Researcher: Which surface of this Streptomyces lipoprotein does the minibinder cover? Here are the sequences.

Target: MRWLPRRARTALTSLAALAPLLVPVTGCASPEGLQSEGTARVVKAPLALWPGYAPAPLRREENPAARKAVPGIAHIPSGSMAAADPLAVLDADITSGGGTAPTPASVRHPVLHDLTGDRKPDLIMVVDLGPRTSELRVYSVQKKIVTRVLVLRGVLAGVELAAGHLVVREPTKDPRYVGVTDYAWNGDAMELWDLTLDDARTPQTPSPYPTPPPLTPGTLP

Starting binder: MRIKIRLFKHEGEKYALATVNGPDIPPATYLFKLENGELVLYDFIGDDYDEDLVEEVKEAVEMVF

The predicted pose of the binder on its target:
Amino acid sequence: MRWLPRRARTALTSLAALAPLLVPVTGCASPEGLQSEGTARVVKAPLALWPGYAPAPLRREENPAARKAVPGIAHIPSGSMAAADPLAVLDADITSGGGTAPTPASVRHPVLHDLTGDRKPDLIMVVDLGPRTSELRVYSVQKKIVTRVLVLRGVLAGVELAAGHLVVREPTKDPRYVGVTDYAWNGDAMELWDLTLDDARTPQTPSPYPTPPPLTPGTLP
Amino acid sequence: MRIKIRLFKHEGEKYALATVNGPDIPPATYLFKLENGELVLYDFIGDDYDEDLVEEVKEAVEMVF
């Protein structure tokens, strides 16, 4: 064992380590095993790397138009859905689409929350259509008009709010996974911001994003 | 394991970007494209390619396509 060759190699390693530590530490250490998409560039930048991409809707239905003015509802100058009659809004929206007005017993307690970042509450409604089928709708006042900005249909095993995001949890065909879908305001409608398949048996650690885990709306087993 | 999925369209084609993490799982990102009704792996970003993991991720992504 010769200390001289080791010392020379150590010196070269030290010089290389100093230079690479300044540069590659900022680049190489970031993506490793921490973030779900690796680096922030992968998470946010995938849309930037593929210009002109738009989030695809989840396949479970015929991509209904999310944004729609609700006909027959008075304008709301305050911009607040707290001024609206929730059941009247829901009934008008559903019947305008050719559906049957839901019975009040099938409608969950309405929730008011700011989802659009304007400090005015928006209205979250859920209708239970059957034992394993529910429909979630979000209404916001846009330019004084009551406007639907989200429609989802699925099991809706959990619906949660986190920092202005709406998160939906649903079972999947694979019992190992819970589908977790995050929706965020884009200035025009609630869009799919994030989709996660979480281990169904692992306690949830909050992500660095304001997401409670959403369920994926999809085919049920 | 946690799989974070980003669904998107590019030039009329449907894609899924799947990022995997969890305890004792090497970090990996997969790009799938929907071709002729089937998901095809188009790209991989990670340190270790694992064919069994790719198939598990592909099956999971198929649940949401």

Modeller: The binder's first strand pairs with the target's strand around Leu195 and Leu197, then runs along the target's loop from Tyr53 to Ala56. Its helix lies by the target's Arg176 and Tyr177. All structures and binding effects here are computed predictions, with no experimental measurements behind them. Each variant is compared with the template, the best binder so far.

Researcher: What does Ile5→Val/Tyr15→Phe do to the binder?

Modeller: Ile5 rests against the target's Leu195 and Leu197, with a backbone hydrogen bond to Leu195; Tyr15 has no lasting contact. The predicted effect is negative, and no reliable pose emerges. The shorter valine may cover the leucines less well, though Phe15 could contribute.

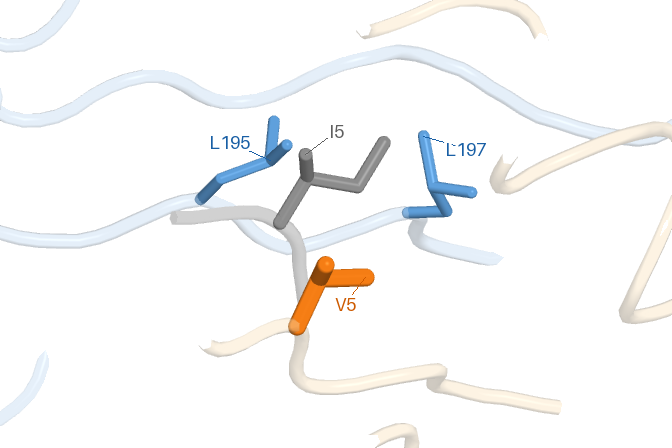
Ile5→Val beside the target's Leu195 and Leu197, with the old side chain gray, the new one orange and target residues blue. Throughout, dashed lines are the polar contacts of just the one model drawn; some don't hold up in repeat predictions, and the text doesn't count them.

Researcher: And Pro27→Asp/Glu56→Asp?

Modeller: Pro27 has no stable contact, while Glu56, on the helix, forms a salt bridge with the target's Arg176 and a hydrogen bond to Tyr177. The pair is predicted to be tolerated, without gain. Asp27 stays free, and Asp56 keeps only the salt bridge. In the shifted pose, the binder's Glu59 also reaches Arg176, which with other new contacts may compensate.

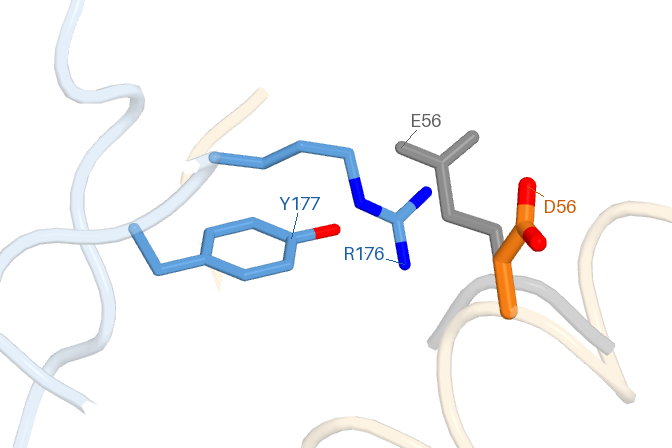
Glu56→Asp with the target's Arg176 and Tyr177.

Researcher: How about Ile3→Ala/Pro27→Asn?

Modeller: Ile3 leans on the target's Tyr177 and pairs its backbone with Leu197; Pro27 is free. This variant is predicted to bind more weakly. Its placement is uncertain, but alanine plausibly removes useful hydrophobic surface.

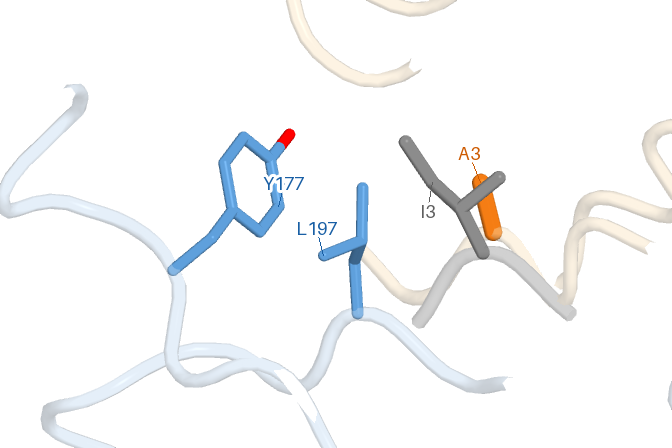
Ile3→Ala near the target's Tyr177 and Leu197.

Researcher: What about Ile3→Tyr/Asp47→Tyr?

Modeller: Ile3 has those same contacts, and Asp47, in a binder loop, has none that persist. The mutations are predicted to be damaging, again without a dependable pose. With both smaller and larger replacements faring poorly, position 3 may need isoleucine's shape, although neither came alone.

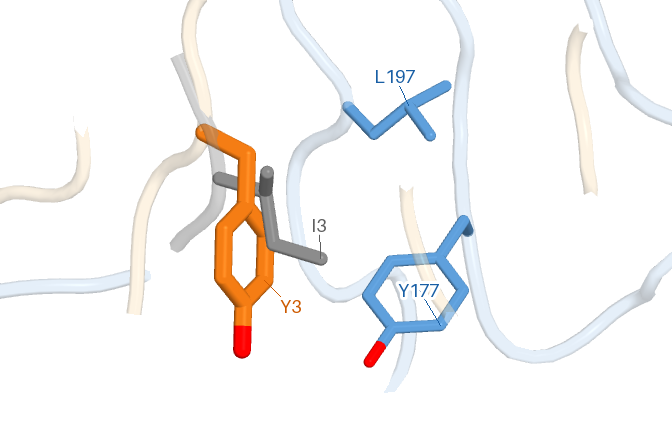
Ile3→Tyr near the target's Tyr177 and Leu197.

Researcher: Ile5→Phe/Phe8→Tyr?

Modeller: Ile5 covers the target's Leu195 and Leu197, and Phe8 lies against its Tyr53. The predicted effect is neutral. Both positions stay largely hydrophobic, but the pose is too uncertain to say how the rings fit.

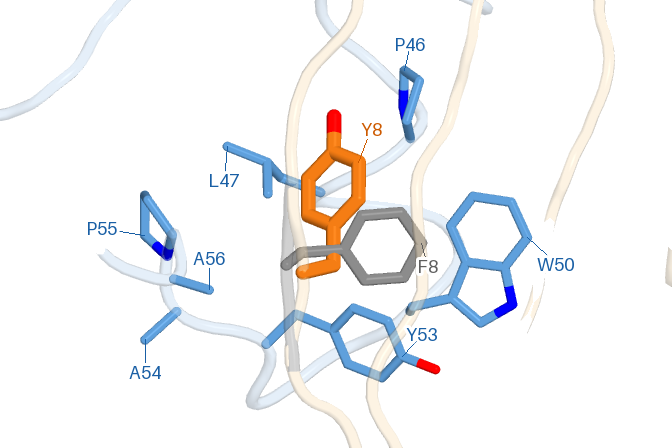
Phe8→Tyr with target residues including Trp50, Tyr53 and Pro55.

Researcher: What happens with Leu17→His/Ala60→Glu?

Modeller: Leu17, on the second strand, has no regular contact, and Ala60, on the helix, grazes the target's Tyr177 and Leu197. Predicted binding is about unchanged. With no reliable placement, contacts cannot explain why.

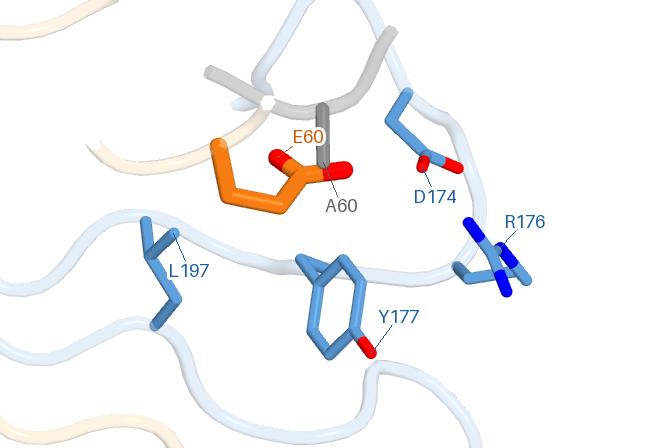
Ala60→Glu near the target's Asp174, Arg176, Tyr177 and Leu197.

Researcher: And Met1→Trp/Pro27→Asp?

Modeller: Met1 hydrogen-bonds through its backbone to the target's Asp199; Pro27 is free. The predicted effect is negative, and the pose is unresolved. Asp27 was tolerated in another pairing, so suspicion falls on the bulky tryptophan.

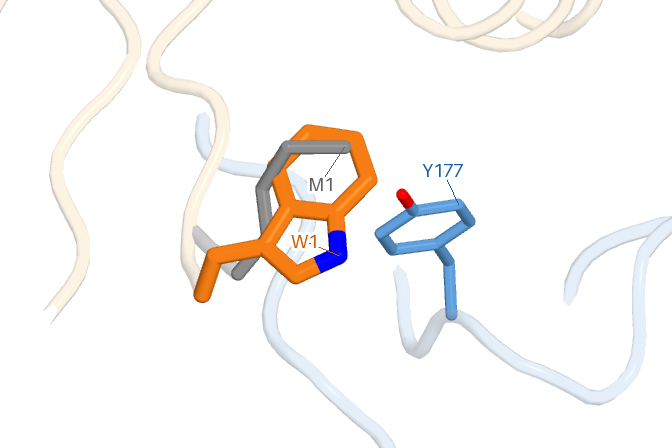
Met1→Trp with the target's Tyr177.

Researcher: What about Leu17→Gln/Ile45→Ala?

Modeller: Neither Leu17 nor Ile45, on the fourth strand, touches the target consistently. This variant is predicted to bind more tightly and becomes the template. The pose shifts to engage the target's proline-rich tail: Gln17 meets Pro214 and hydrogen-bonds to the backbone of Leu215, while Ala45 sits against Leu215. The binder's Phe8 and His10 also reach the target's Pro217. An amide partner and extra room may together accommodate the tail.

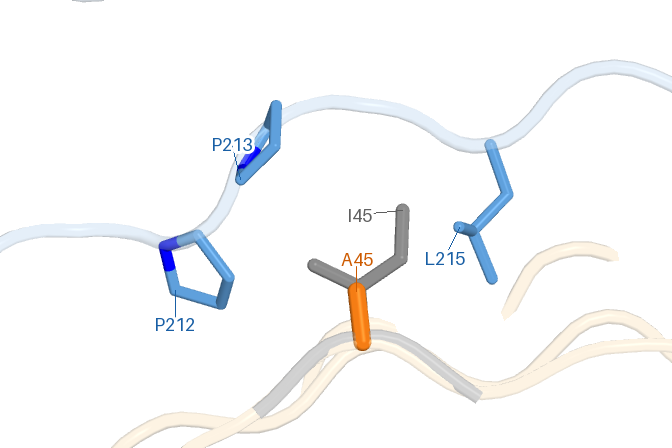
Ile45→Ala with the target's Pro212, Pro213 and Leu215.

Researcher: How does Leu7→Glu/Phe8→Leu compare?

Modeller: In this template, Leu7 contacts the target's Ala56 and Phe8 its Pro217. The pair is predicted to be advantageous and is carried forward. Leu8 keeps Pro217, while Glu7 has no steady partner. As the pose shifts, the binder's Val64 gains the target's Leu197, but contacts are lost elsewhere, so the improvement has no clear explanation.

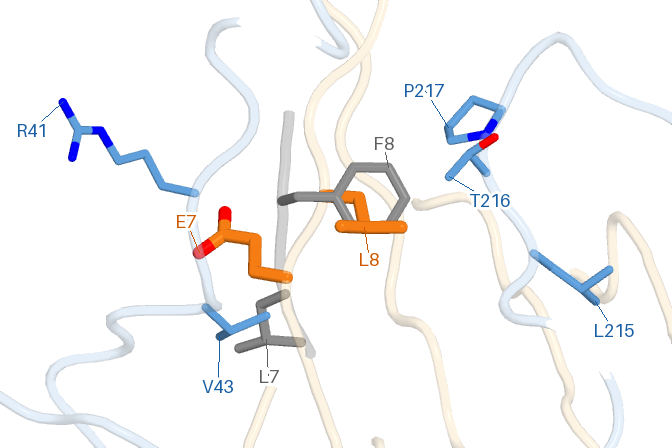
Leu7→Glu/Phe8→Leu with target residues including Leu215, Thr216 and Pro217.

Researcher: Arg6→Gln/Tyr15→Glu?

Modeller: Arg6 forms a salt bridge with the target's Asp194, and Tyr15 now rests on its Pro217. The variant is predicted to bind more weakly. Gln6 only brushes the target's Trp193, Glu15 loses contact, and the binder's Val64 leaves Leu197. Losing either the charge pair or the aromatic packing could be responsible.

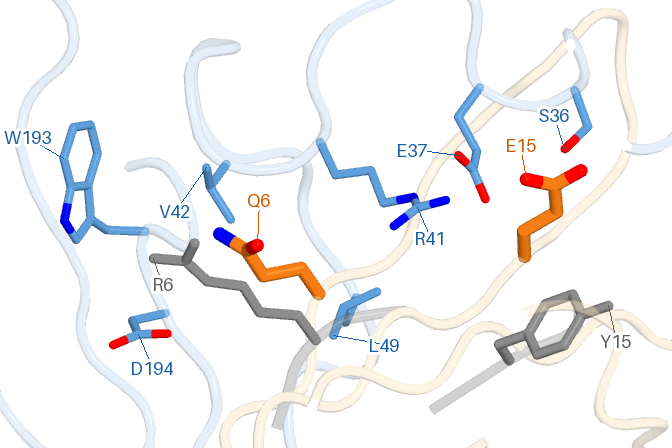
Arg6→Gln/Tyr15→Glu with target residues including Arg41, Trp193 and Asp194.

Researcher: And Glu7→Asp/Tyr15→Lys?

Modeller: Glu7 has no steady partner, and Tyr15 lies on the target's Pro217. Here the predicted effect is negative. Asp7 skims the target's Pro55 and Ala56, Lys15 makes no lasting contact, and Val64 again leaves the target's Leu197. Both charged replacements at position 15 lose the proline contact, suggesting the ring is useful.

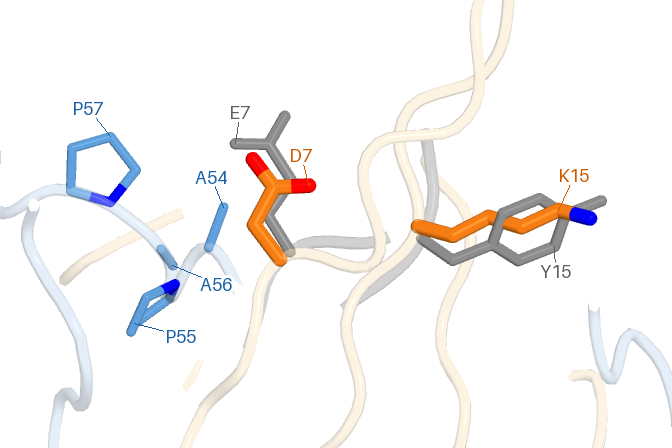
Glu7→Asp/Tyr15→Lys with the target's loop from Ala54 to Pro57.

Researcher: What does Ile5→Leu/Leu31→Gln do?

Modeller: Ile5 holds the target's Leu195 and Leu197, while Leu31, on the third strand, lies against its Leu215, Thr216 and Pro217. The combination is predicted to be damaging. Leu5 preserves the old contacts, but Gln31 keeps none, and the binder's Val64 slips off Leu195. The polar glutamine is the likelier cause, though Leu5 may disturb its neighbours.

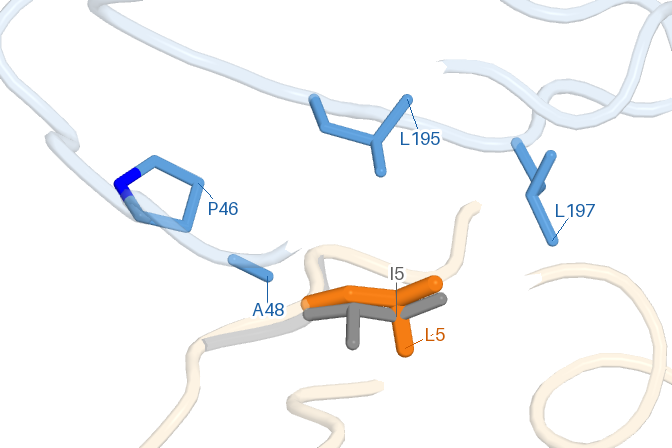
Ile5→Leu with target residues including Leu195 and Leu197.

Researcher: How about Lys4→Ile/Pro23→Leu?

Modeller: Lys4 lies against the target's Asp194 and forms a salt bridge with it; Pro23, in a loop, has no regular partner. Predicted binding is weaker. Leu23 remains free, and Ile4 only grazes the target's Asp194, Leu195 and Thr196. This acidic spot probably prefers a long, positive side chain.

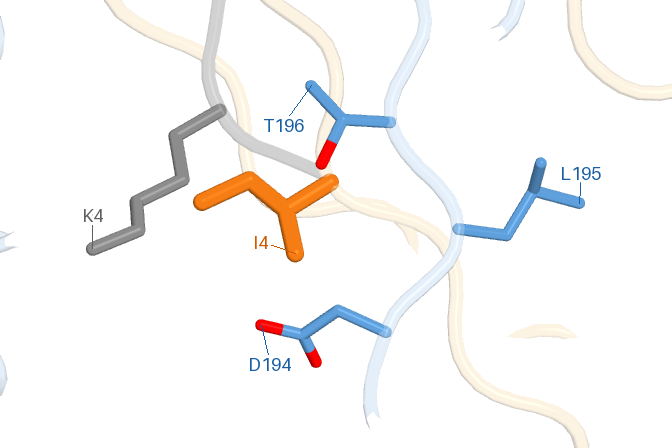
Lys4→Ile with the target's Asp194, Leu195 and Thr196.

Researcher: Ile5→Val/Glu56→Trp?

Modeller: Ile5 sits on the target's two leucines, and Glu56 bonds to its Arg176 and Tyr177. The predicted effect is strongly negative, with no trustworthy pose. Valine appeared in an earlier setback, and tryptophan cannot form the salt bridge, so both may contribute.

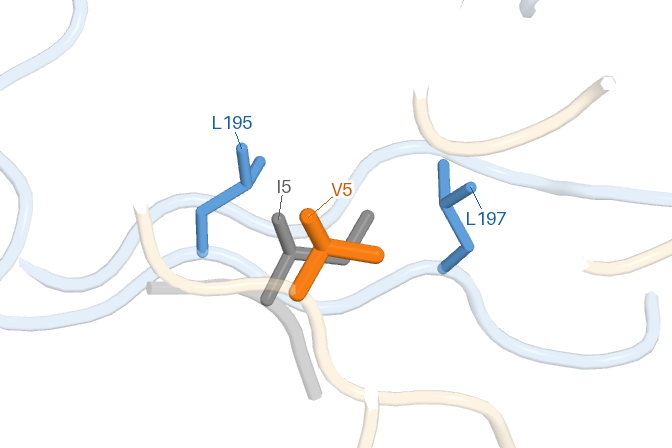
Ile5→Val beside the target's Leu195 and Leu197.

Researcher: And Leu31→Phe/Val61→Asn?

Modeller: Leu31 contacts the target's tail from Leu215 to Pro217, and Val61, on the helix, just reaches its Leu197. This variant is predicted to bind much more weakly and cannot be placed reliably. Phenylalanine may crowd the interface, or asparagine may unsettle the helix and its hydrophobic packing.

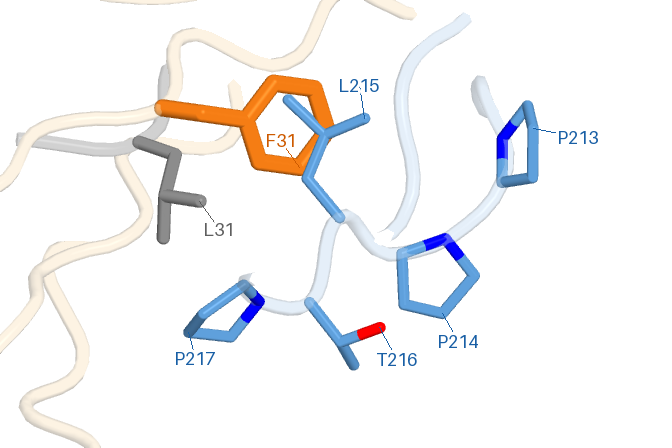
Leu31→Phe with the target's tail from Pro213 to Pro217.

Researcher: What about Lys9→Arg/Ala60→Leu?

Modeller: Lys9 has no steady contact in this template, and Ala60 touches the target's Tyr177. The predicted effect is strongly positive, making this the new template. Arg9 forms a backbone hydrogen bond with the target's Ala54, and Leu60 lies against Tyr177. The pose shifts: the binder's Ile3 moves from Tyr177 to Leu197, Glu56 loses its bond to Tyr177, and Glu7 and Phe65 reach the target's Leu58. Leucine plausibly fills the space beside the tyrosine better, but neither mutation appears alone.

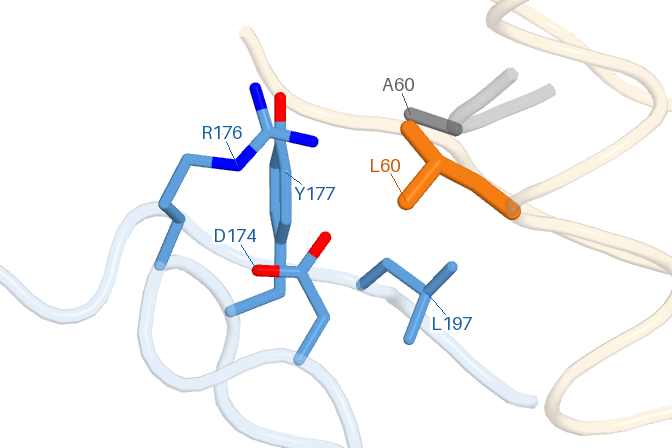
Ala60→Leu with the target's Asp174, Arg176, Tyr177 and Leu197.

Researcher: How does Ile3→Thr/Tyr30→Phe fare?

Modeller: Ile3 now meets the target's Leu197 through both backbone and side chain, and Tyr30 brushes its Trp50. The pair is predicted to be highly damaging. Thr3 keeps the hydrogen bond but loses the packing, Phe30 only grazes the target's Leu215, and the binder's Glu56 parts from Arg176. Backbone pairing alone seems insufficient at position 3, consistent with the earlier replacements.

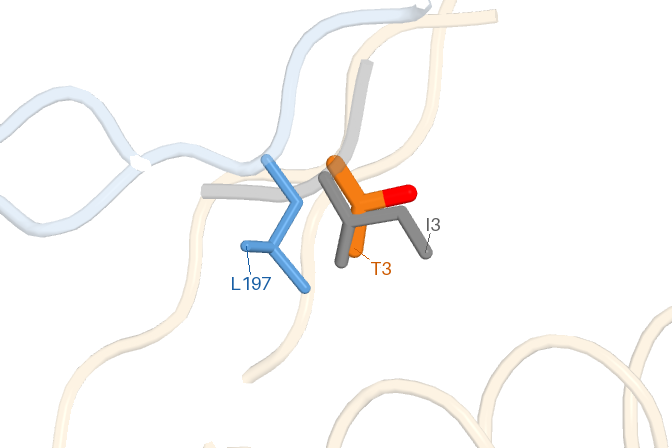
Ile3→Thr beside the target's Leu197.

Researcher: And Glu7→Leu/Val64→Leu?

Modeller: Glu7 pairs its backbone with the target's Ala56 and touches Ala56 and Leu58; Val64 contacts its Leu195 and Leu197. The variant is predicted to bind far more weakly. Leu7 keeps those contacts and adds Leu195, but Leu64 loses Leu197. The binder's Leu8 and Phe65 also leave the target's Pro55 and Leu58, respectively. Two leucines converging on Leu195 may crowd the site.

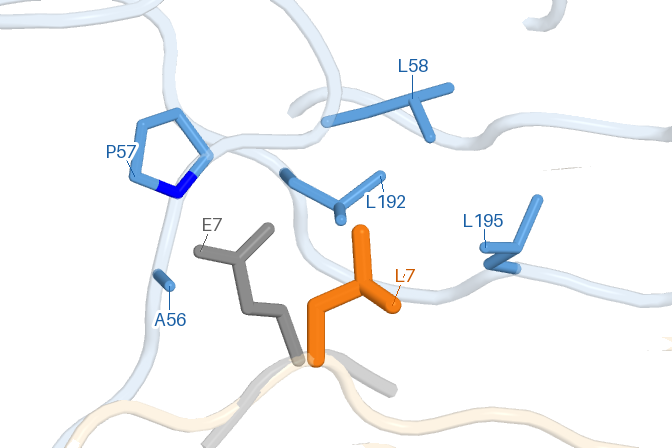
Glu7→Leu with target residues including Ala56, Leu58 and Leu195.

Researcher: Which design comes out best overall?

Modeller: The one carrying Leu7→Glu/Phe8→Leu/Lys9→Arg/Leu17→Gln/Ile45→Ala/Ala60→Leu. It is predicted to bind much more tightly than the start, with a confidently modelled interface.

Final binder: MRIKIRELRHEGEKYAQATVNGPDIPPATYLFKLENGELVLYDFAGDDYDEDLVEEVKELVEMVF

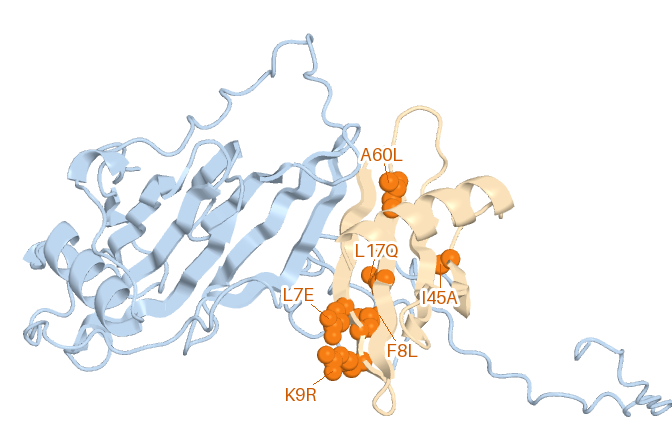
The final complex, with the target pale blue, the binder pale orange and side chains that differ from the start as orange spheres.

Researcher: So what does this target want from a binder?

Modeller: The predictions favor a strand whose backbone pairs with the target's Leu195 and Leu197, then with Ala56 and Ala54. Binder positions 3 and 5 suit isoleucine against those leucines, while positive side chains at 2, 4 and 6 face the target's Asp198 and Asp194. On the helix, the favored arrangement is an acid at 56 for the target's Arg176, leucine at 60 for Tyr177, and Met63 and Val64 over the leucine patch.

In the final model, the binder's Leu8, Tyr15, Gln17 and Leu31 gather around the target's Trp50 and Tyr53, so the earlier tail contacts look less dependable. The predictions argue against shrinking positions 3 or 5, removing the positive charge at 4 or 6, putting a charge at 15, replacing Leu31 with glutamine or phenylalanine, and placing leucines at both 7 and 64. Because the mutations come in pairs, each single-position preference remains an inference.